Editing an antibody Fv against a bacterial SnoaL-like domain-containing protein

The target is a bacterial SnoaL-like domain-containing protein: MMNTTTLDRYFDLFDASRTDEKAFDDLISLFSDEITFVLNGQEQHGIDAWKQFVRMVFTANQDIKHMYAGWVPSETGDTMETRWAVCGKSADGSVFTQDGTDIARLNADGKIVYLANVPDDTAMFNQYND

The starting Fv, numbered sequentially along each chain, is: VH: QVQLQESGPGLVKPSETLSLTCTVSGFSISGDNWHWVRQAPGKGLEWLGVIFYLAITNYNTPFTSRLTISVDTSKNQFSLKLSSVTAADTAVYYCAREEAGYFDHWGQGTLVTVSS VL: EIVLTQSPDFQSVTPKEKVTITCRASQSVRMYLHWYQQKPDQSPKLLIKHATTLESGIPSRFSGSGSGTDFTLTINSLEAEDAATYYCQQSYKTVMTFGQGTKLEIK

Structure prediction before any mutation:
């Protein structure tokens, strides 16, 4: 049975990493050096690629905040999943929302070895207010 | 300790706007998701809507044309306005804090009666 | 909209008995289903989160089970103070919904 303590820190540390180098170091410490991560169906490998991606997100956005519904076991296999929503402010100042599902696997040491980001359509949070 | 307290008029006339405020203490309002839930007398709980970070809102479908949820971070408060009320809007109104999808803190609730 | 249907609507129960309450979702909510207790003139109180996790401070006679569409709240030796109305709530979608409630009364 997977320990979710590592995963429960992920989104807060991700968001804090934009302005706090200790938070960035703490975020990176959650991951195996040989992390496999998936963005829009494209696999990437290794902690250095992950660091580069995180820094790129913060170049594109002035502010972001993730909310998540809680890490629960996936229906099959040894992965955990969560629904998430992100709201933020792009570099040009426009406000946006996006939502989706993350799927993760930990190794025996409690490090993240696999992380898939699967966004939904972006209309979910904005469809009922302006 | 996080505490939530609803305040506002207990009596509202039909066709007017119901207005309530939730005061949050022991926690900063800007970091969480804040909800309104109501309960008509003798009935079940009905989710109304939520306000998120950057004042983004989402409302239950029947209320999208009448409901406004807003936040005042300087007062650590969030508010509800429901326009064009009828007797069907008579209920106890609760504010609530969300943690990971569930409501771990609730206000005491305030009864609002819609009556001429 | 995800509709949650509880069963039964009402049950008269005897202390020390095992009681089960069910909640059925109109579509899968995975494990994003929570249970609340509400006593007369009180705010709802969280009992179970994410289908199976007992909230801190809740007596161990309460338990939750299920995933997907079918969920159960169990009280494994009813006590008199458990007379209340019980609600399920889903958070799989951001438009949240509650079940209609199940009222338990002591016989």
């Amino acid at each position: 049975m997977m320990n979710t303590t590592t995963l429960d820190r992920y989104f807060d540390l991700f968001d804090a990493s934009r302005t706090d180098e200790k938070a960035f170091d703490d975020l990176i410490s959650l991951f195996s050096d040989e992390i496999t991560f998936v963005l829009n169906g494209q696999e990437q490998h290794g902690i250095d690629a992950w660091k580069q991606f995180v820094r790129m997100v913060f170049t594109a956005n002035q502010d972001i905040k993730h909310m998540y519904a809680g890490w629960v076991p996936s229906e099959t296999g040894d992965t955990m999943e969560t629904r998430w929503a992100v709201c933020g402010k792009s570099a040009d100042g426009s406000v946006f929302t996006q939502d989706g599902t993350d799927i993760a696997r930990l190794n025996a040491d409690g490090k993240i070895v696999y992380l898939a980001n699967v966004p939904d359509d972006t209309a979910m949070f904005n469809q009922y207010n302006d | 300790q996080v505490q939530l307290q609803e305040s506002g008029p207990g009596l509202v006339k039909p066709s007017e706007t119901l207005s309530l405020t939730c005061t949050v203490s022991g926690f900063s309002i800007s970091g969480d998701n804040w909800h309104w839930v109501r309960q008509a007398p003798g009935k079940g709980l009905e989710w109304l809507g939520v306000i998120f970070y950057l004042a983004i809102t989402n409302y239950n479908t029947p209320f999208t044309s009448r409901l406004t949820i807003s936040v005042d971070t300087s007062k650590n408060q969030f508010s509800l306005k429901l326009s064009s009320v009828t007797a069907a809007d008579t209920a106890v109104y609760y504010c609530a804090r969300e943690e990971a999808g569930y409501f771990d803190h609730w206000g005491q609730g305030t009864l609002v009666t819609v009556s001429s | 909209e995800i509709v949650l249907t509880q069963s039964p609507d009402f049950q008269s129960v005897t202390p020390k008995e095992k009681v089960t309450i069910t909640c059925r979702a109109s579509q899968s909510v995975r494990m994003y289903l929570h249970w609340y207790q509400q006593k007369p003139d009180q705010s709802p109180k969280l009992l179970i989160k994410h289908a199976t996790t007992l909230e801190s401070g809740i007596p161990s006679r309460f338990s939750g089970s299920g995933s997907g569409t079918d969920f159960t709240l169990t009280i494994n030796s009813l006590e008199a103070e458990d007379a209340a109305t019980y609600y399920c709530q889903q958070s799989y979608k951001t438009v949240m919904t509650f079940g209609q409630g199940t009222k338990l009364e002591i016989k």

Every structure and effect described here is a computed prediction, not a measurement.

1. Problem: Light-chain Met31 rests against target Val72 and Pro73. What does M31S do? Solution: The mutant is predicted to bind far more weakly, so the parent sequence stands. It cannot be placed reliably on the target, probably because small, polar serine leaves a hydrophobic patch uncovered.

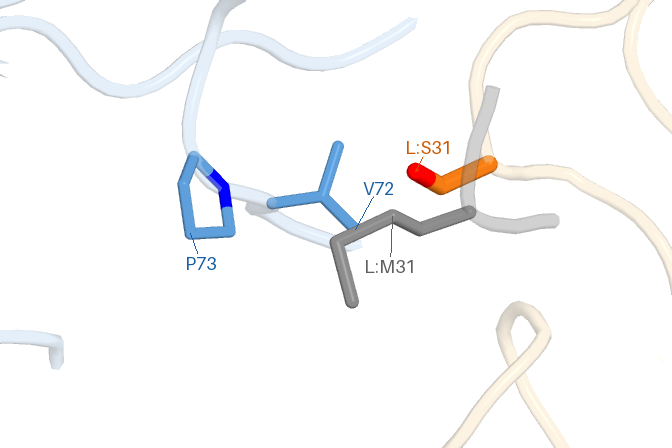
Light-chain M31S beside target Val72 and Pro73, with the old side chain gray, the new one orange and target residues blue. The close-ups each come from a single predicted structure, whose polar contacts are dashed; only those that persist from model to model count as bonds in the text.

2. Problem: Heavy-chain Asn58 makes no lasting contact, while light-chain Arg30 forms salt bridges with target Glu75 and Glu81. How does N58F/R30H fare? Solution: The pair is predicted to be neutral and is not kept. Phe58 meets target Thr97, His30 hydrogen-bonds to Glu81, and light-chain Lys93 nears the like-charged target Arg83. The new contacts may offset the lost salt bridges.

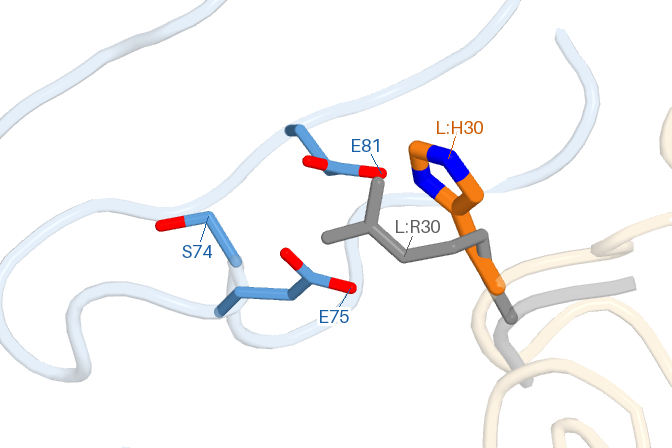
Light-chain R30H with target Ser74, Glu75 and Glu81.

3. Problem: Heavy-chain Asn33 grazes target Met67. Light-chain Tyr32 lies against target Ala69, Gly70, Val72 and Arg83, and hydrogen-bonds to the backbone of Gly70, Glu81 and Arg83. What follows from N33W/Y32M? Solution: Much weaker binding is predicted, with no dependable arrangement of the complex, and both edits are dropped. Losing the tyrosine ring, crowding by tryptophan, or both could be responsible.

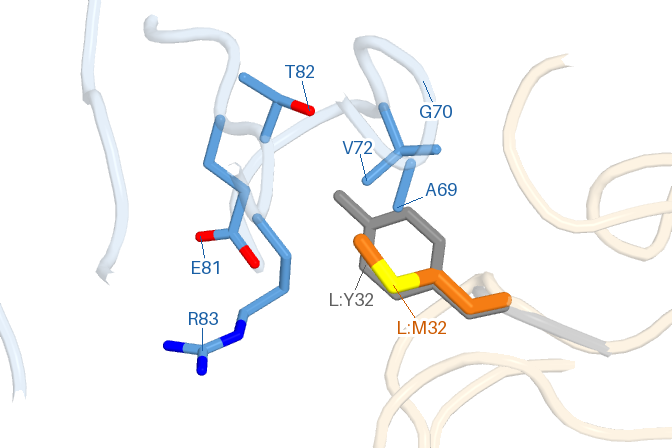
Light-chain Y32M, overlaid on the parent's pose, with target Ala69, Gly70, Val72 and Arg83.

4. Problem: Suppose light-chain Arg30, the partner of target Glu75 and Glu81, changes alone. What is the effect of R30Y? Solution: It is predicted to be strongly deleterious and is discarded. The binding geometry becomes uncertain. A large neutral ring may suit this acidic spot less well than flexible arginine or the smaller histidine.

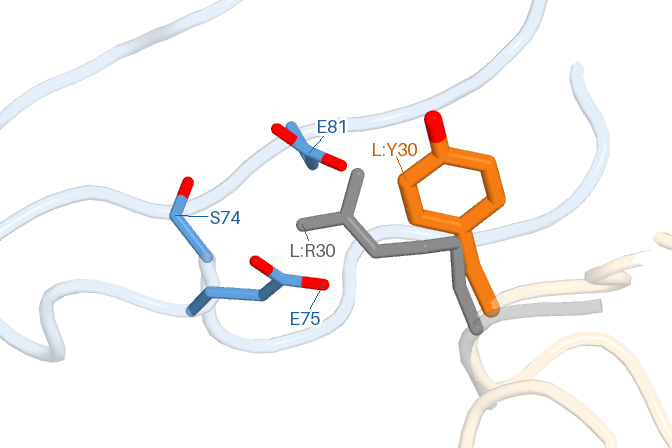
Light-chain R30Y near target Ser74, Glu75 and Glu81.

5. Problem: Light-chain Tyr32 offers the target both a ring and backbone hydrogen bonds. What happens with Y32N? Solution: Predicted binding falls sharply, and tyrosine stays. No trustworthy complex emerges. Asparagine can form hydrogen bonds, but it is probably too short and polar to fill the space by target Ala69, Val72 and Arg83.

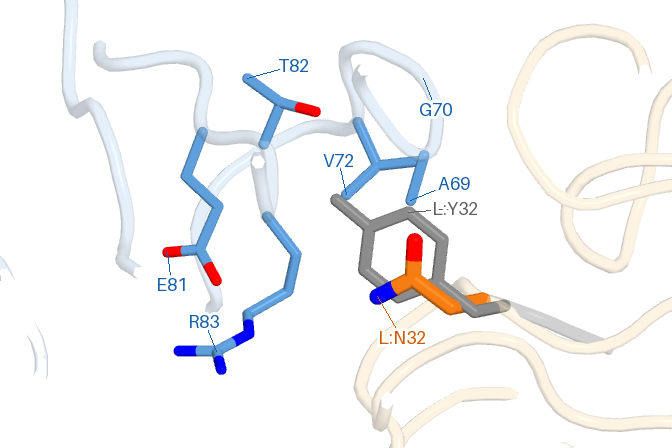
Light-chain Y32N among target Ala69, Gly70, Val72 and Arg83.

6. Problem: Heavy-chain Ala100 only brushes target Tyr68, Ala69 and Gly70. What does A100K bring? Solution: This mutant is predicted to bind more tightly and becomes the parent sequence. Lys100 lies along all three residues, hydrogen-bonds to Tyr68 and forms a salt bridge with target Asp8. Light-chain Tyr92 also gains a backbone hydrogen bond to target Arg83. Lysine's length likely supplies packing while carrying a positive charge to an acid that alanine cannot reach.

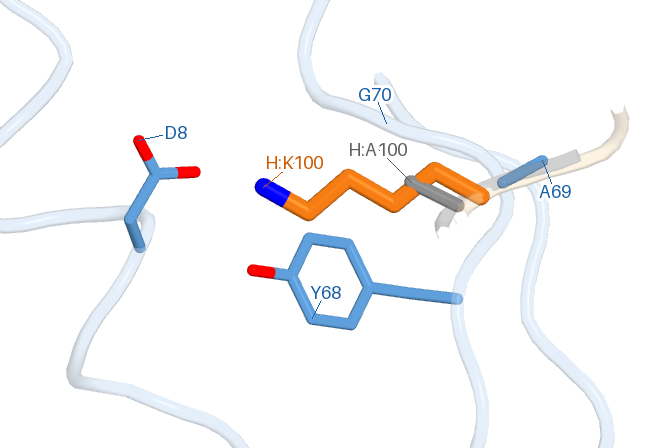
Heavy-chain A100K with target Asp8, Tyr68, Ala69 and Gly70.

7. Problem: Heavy-chain Ile56 sits against target Cys87, Val95 and Thr97. Does I56M matter? Solution: Predicted binding is about the same, so the parent sequence is unchanged. Methionine touches the same residues, and heavy-chain Leu54 picks up Cys87. This surface seems to accept more than one hydrophobic shape.

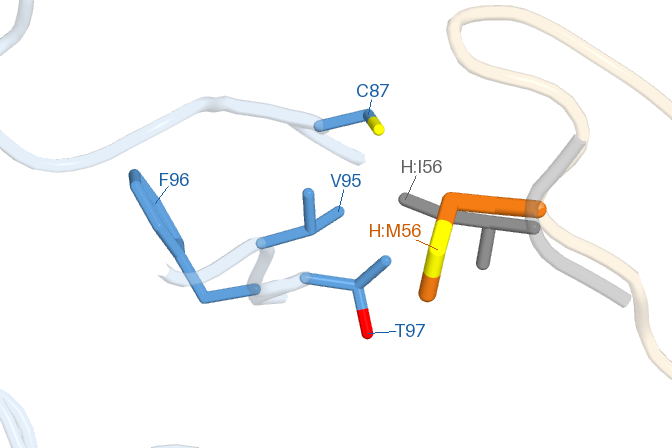
Heavy-chain I56M beside target Cys87, Val95 and Thr97.

8. Problem: Heavy-chain Asn33 now leans on target Met67, and heavy-chain Ile56 still covers target Cys87, Val95 and Thr97. What if both shrink, in N33S/I56V? Solution: The pair is predicted to be beneficial, and both edits join the parent sequence. Ser33 only skims Met67, Val56 gives up Val95, and heavy-chain Lys100 loses its hydrogen bond to target Tyr68. These contacts do not explain the gain, and this mutant cannot assign it to either edit.

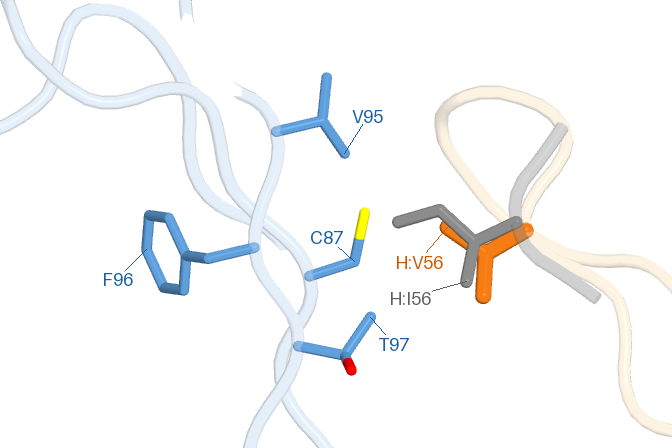
Heavy-chain I56V beside target Cys87, Val95 and Thr97.

9. Problem: Heavy-chain Lys100 pairs with target Asp8, and light-chain Tyr32 bonds to the target backbone at Gly70, Glu81 and Arg83. How does K100R/Y32W compare? Solution: It is predicted to bind more weakly and is set aside. Arg100 hydrogen-bonds to target Tyr68 but lacks the Asp8 salt bridge. Trp32 occupies the tyrosine's site, bonding now to the backbone of target Ala69 and Gly70. The missing salt bridge or the larger ring may account for the loss.

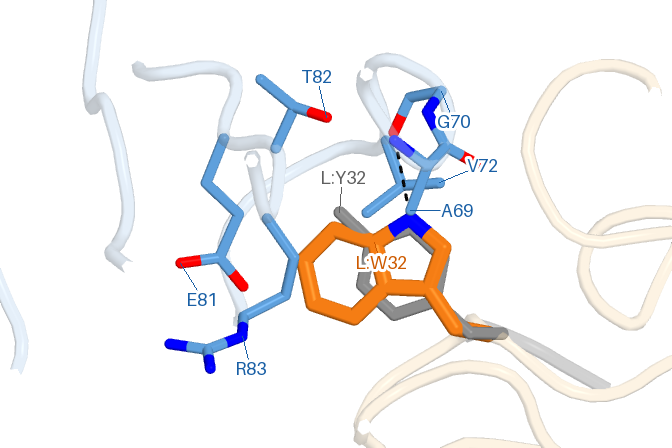
Light-chain Y32W with target Ala69, Gly70, Val72, Glu81, Thr82 and Arg83.

10. Problem: Light-chain Tyr32 hydrogen-bonds to the target backbone, as does light-chain His50, which bonds to target Ala69 and touches Val72. What comes of Y32F/H50A? Solution: The predicted effect is neutral, and neither edit is retained. Phe32 nestles against target Ala69, Val72, Glu81, Thr82 and Arg83, while Ala50 scarcely reaches Val72. Both positions lose their hydrogen bonds, which suggests that ring packing is the main contribution of position 32.

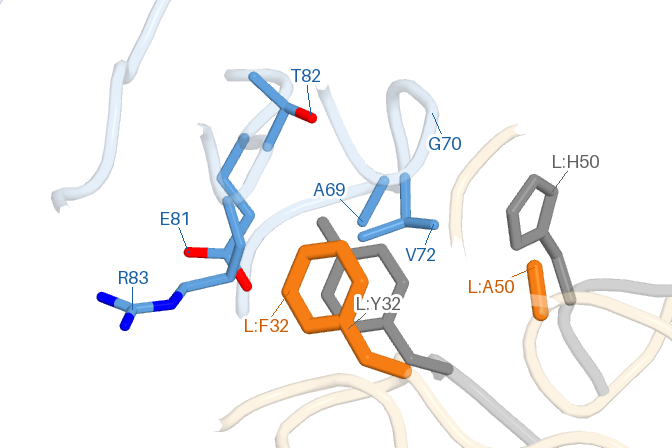
Light-chain Y32F/H50A with target Ala69, Val72, Glu81, Thr82 and Arg83.

11. Problem: Heavy-chain Gly101 lightly touches target Ala69, which the ring of light-chain Tyr32 also contacts. Where does G101L/Y32V lead? Solution: The mutant is predicted to bind far more weakly and is rejected. Its position on the target is unresolved. Valine probably cannot replace the ring, and leucine may also crowd the site or distort a loop that relies on glycine.

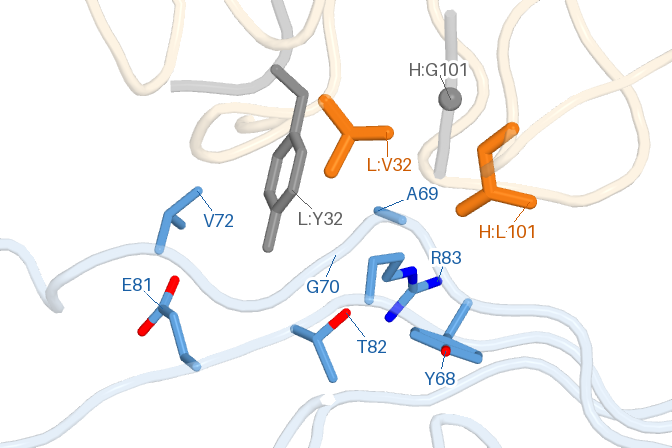
Heavy-chain G101L and light-chain Y32V near target Tyr68, Ala69, Val72 and Arg83.

12. Problem: Heavy-chain Leu54 contacts target Cys87 and Gly88, and light-chain Tyr92 lies against target Arg83. What about L54V/Y92F? Solution: Together they are predicted to be strongly deleterious, so the parent sequence stays. Val54 has no stable contact, whereas Phe92 holds Arg83 and adds a backbone hydrogen bond to it. Light-chain Thr94 gains a hydrogen bond to target Asp99. Valine's shorter reach is a plausible cause, though it is not tested alone.

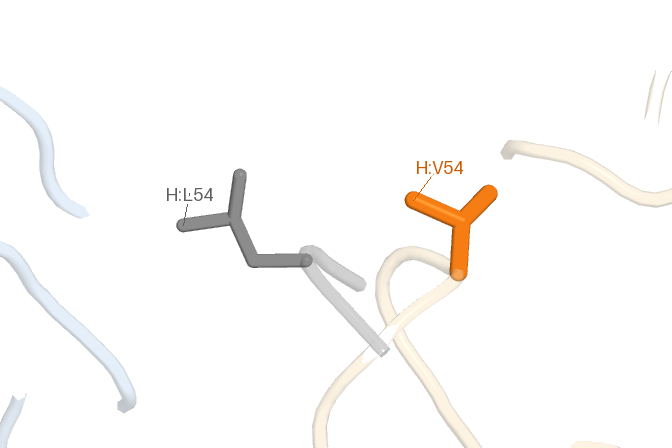
Heavy-chain L54V, with the parent overlaid on the mutant's pose and no target residue near enough to draw.

13. Problem: Heavy-chain Gly31 skims target Lys65 and Met67, and light-chain Arg30 bridges target Glu75 and Glu81. What does G31A/R30K do? Solution: Weaker binding is predicted, and the pair is dropped. Ala31 has only a faint contact with Lys65, and Lys30 pairs with Glu81 alone. Light-chain Lys93 moves away from target Arg83. Arginine's broad charged tip may span the two acids better than lysine's, although the alanine could share the blame.

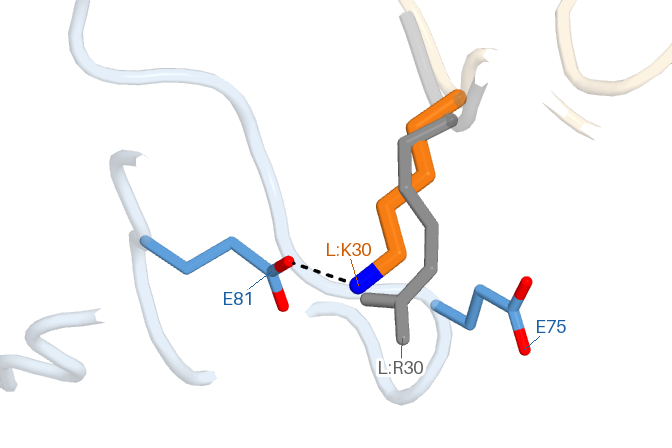
Light-chain R30K with target Glu75 and Glu81.

14. Problem: Light-chain Met31 covers target Val72 and Pro73, while light-chain Met96 has no regular target partner. How does M31L/M96F fare? Solution: It is predicted to bind more tightly, and both edits are carried forward. Leu31 keeps Val72, and Phe96 remains without a steady contact. Light-chain Arg30 gains a hydrogen bond to the Pro73 backbone, and heavy-chain Ser33 and Phe52 settle against target Met67 and Lys65, respectively. Either edit might subtly improve how the Fv sits.

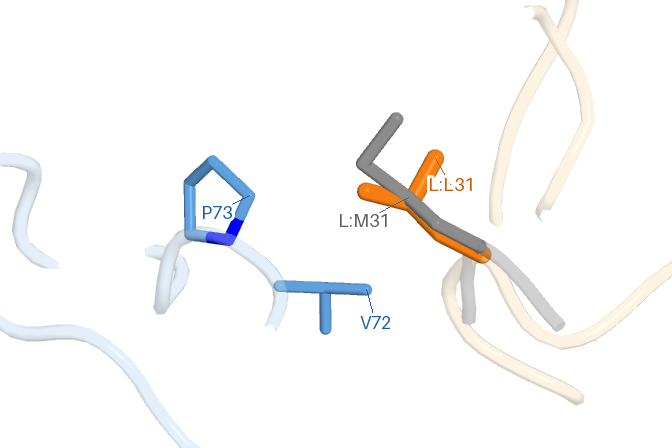
Light-chain M31L beside target Val72 and Pro73.

15. Problem: Light-chain Tyr32 still lies against target Ala69, Gly70, Val72 and Arg83, and light-chain Thr94 just reaches target Ala85 and Asp99. What results from Y32P/T94L? Solution: A large loss of binding is predicted, and neither edit is kept. The complex has no reliable geometry. Proline removes the aromatic ring and may bend the loop, while leucine's part is unknown.

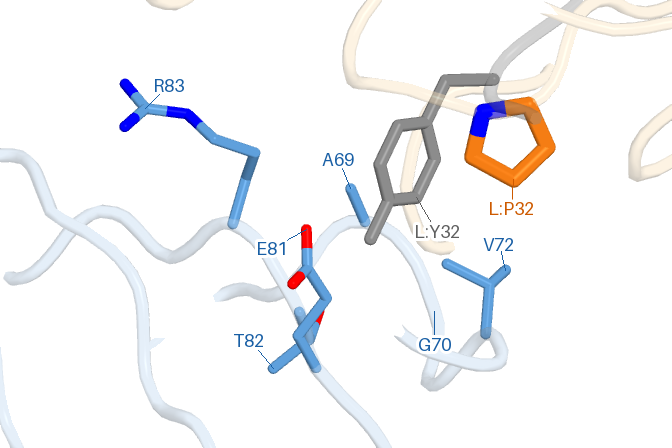
Light-chain Y32P, overlaid on the parent's pose, with target Ala69, Gly70, Val72 and Arg83.

16. Problem: Heavy-chain Ser33 rests on target Met67. What happens when S33N restores the starting residue? Solution: The edit is predicted to be deleterious, so serine stays. Asn33 still contacts Met67, but heavy-chain Phe52 loses target Lys65, and heavy-chain Leu54 loses target Cys87 and Lys89. This isolates a benefit of serine, whose small size may let the neighbouring loop sit closer.

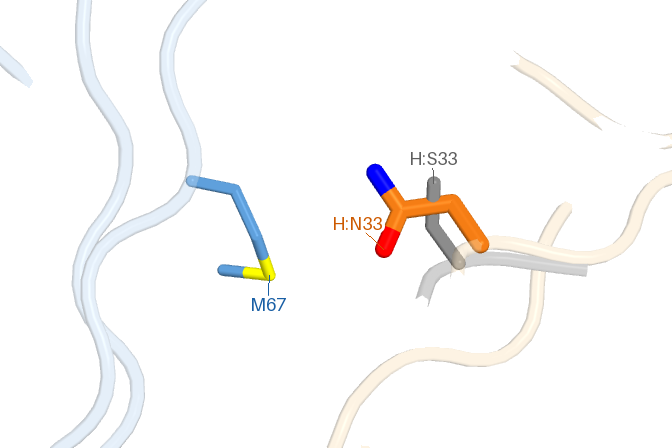
Heavy-chain S33N beside target Met67.

The best design overall carries heavy-chain N33S/I56V/A100K and light-chain M31L/M96F, and is predicted to bind far more tightly than the starting Fv: VH: QVQLQESGPGLVKPSETLSLTCTVSGFSISGDSWHWVRQAPGKGLEWLGVIFYLAVTNYNTPFTSRLTISVDTSKNQFSLKLSSVTAADTAVYYCAREEKGYFDHWGQGTLVTVSS VL: EIVLTQSPDFQSVTPKEKVTITCRASQSVRLYLHWYQQKPDQSPKLLIKHATTLESGIPSRFSGSGSGTDFTLTINSLEAEDAATYYCQQSYKTVFTFGQGTKLEIK

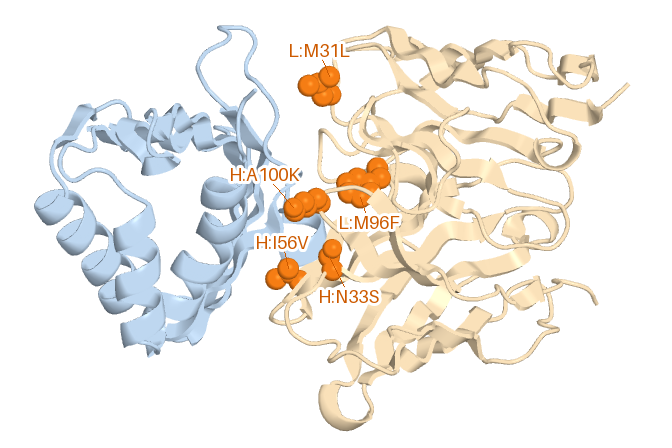
The whole final complex, with the target pale blue, the binder pale orange and side chains that differ from the start as orange spheres.

What, then, does this target want? In the light chain, the predictions favor a tyrosine-sized aromatic ring at 32, set against target Ala69, Val72 and Arg83, where the hydroxyl appears dispensable. They also favor a hydrophobic residue at 31 over target Val72, and arginine at 30 between target Glu75 and Glu81. Light-chain Tyr92 adds contact with Arg83, while light-chain Phe96 is supported only in combination with Leu31.

In the heavy chain, the predictions favor lysine at 100 to reach target Asp8, and a small serine at 33 beside target Met67. Heavy-chain Phe52 and Tyr53 cover the target strand from Asp63 to Met67. Near target Cys87, heavy-chain position 54 seems to need leucine's reach, whereas 56 accepts several hydrophobic residues.

The predictions weigh most clearly against non-aromatic residues at light-chain 32, serine at light-chain 31 and tyrosine at light-chain 30. Even conservative swaps deserve caution, since the paired mutants that exchange lysine and arginine each lose a salt bridge and are predicted to bind more weakly.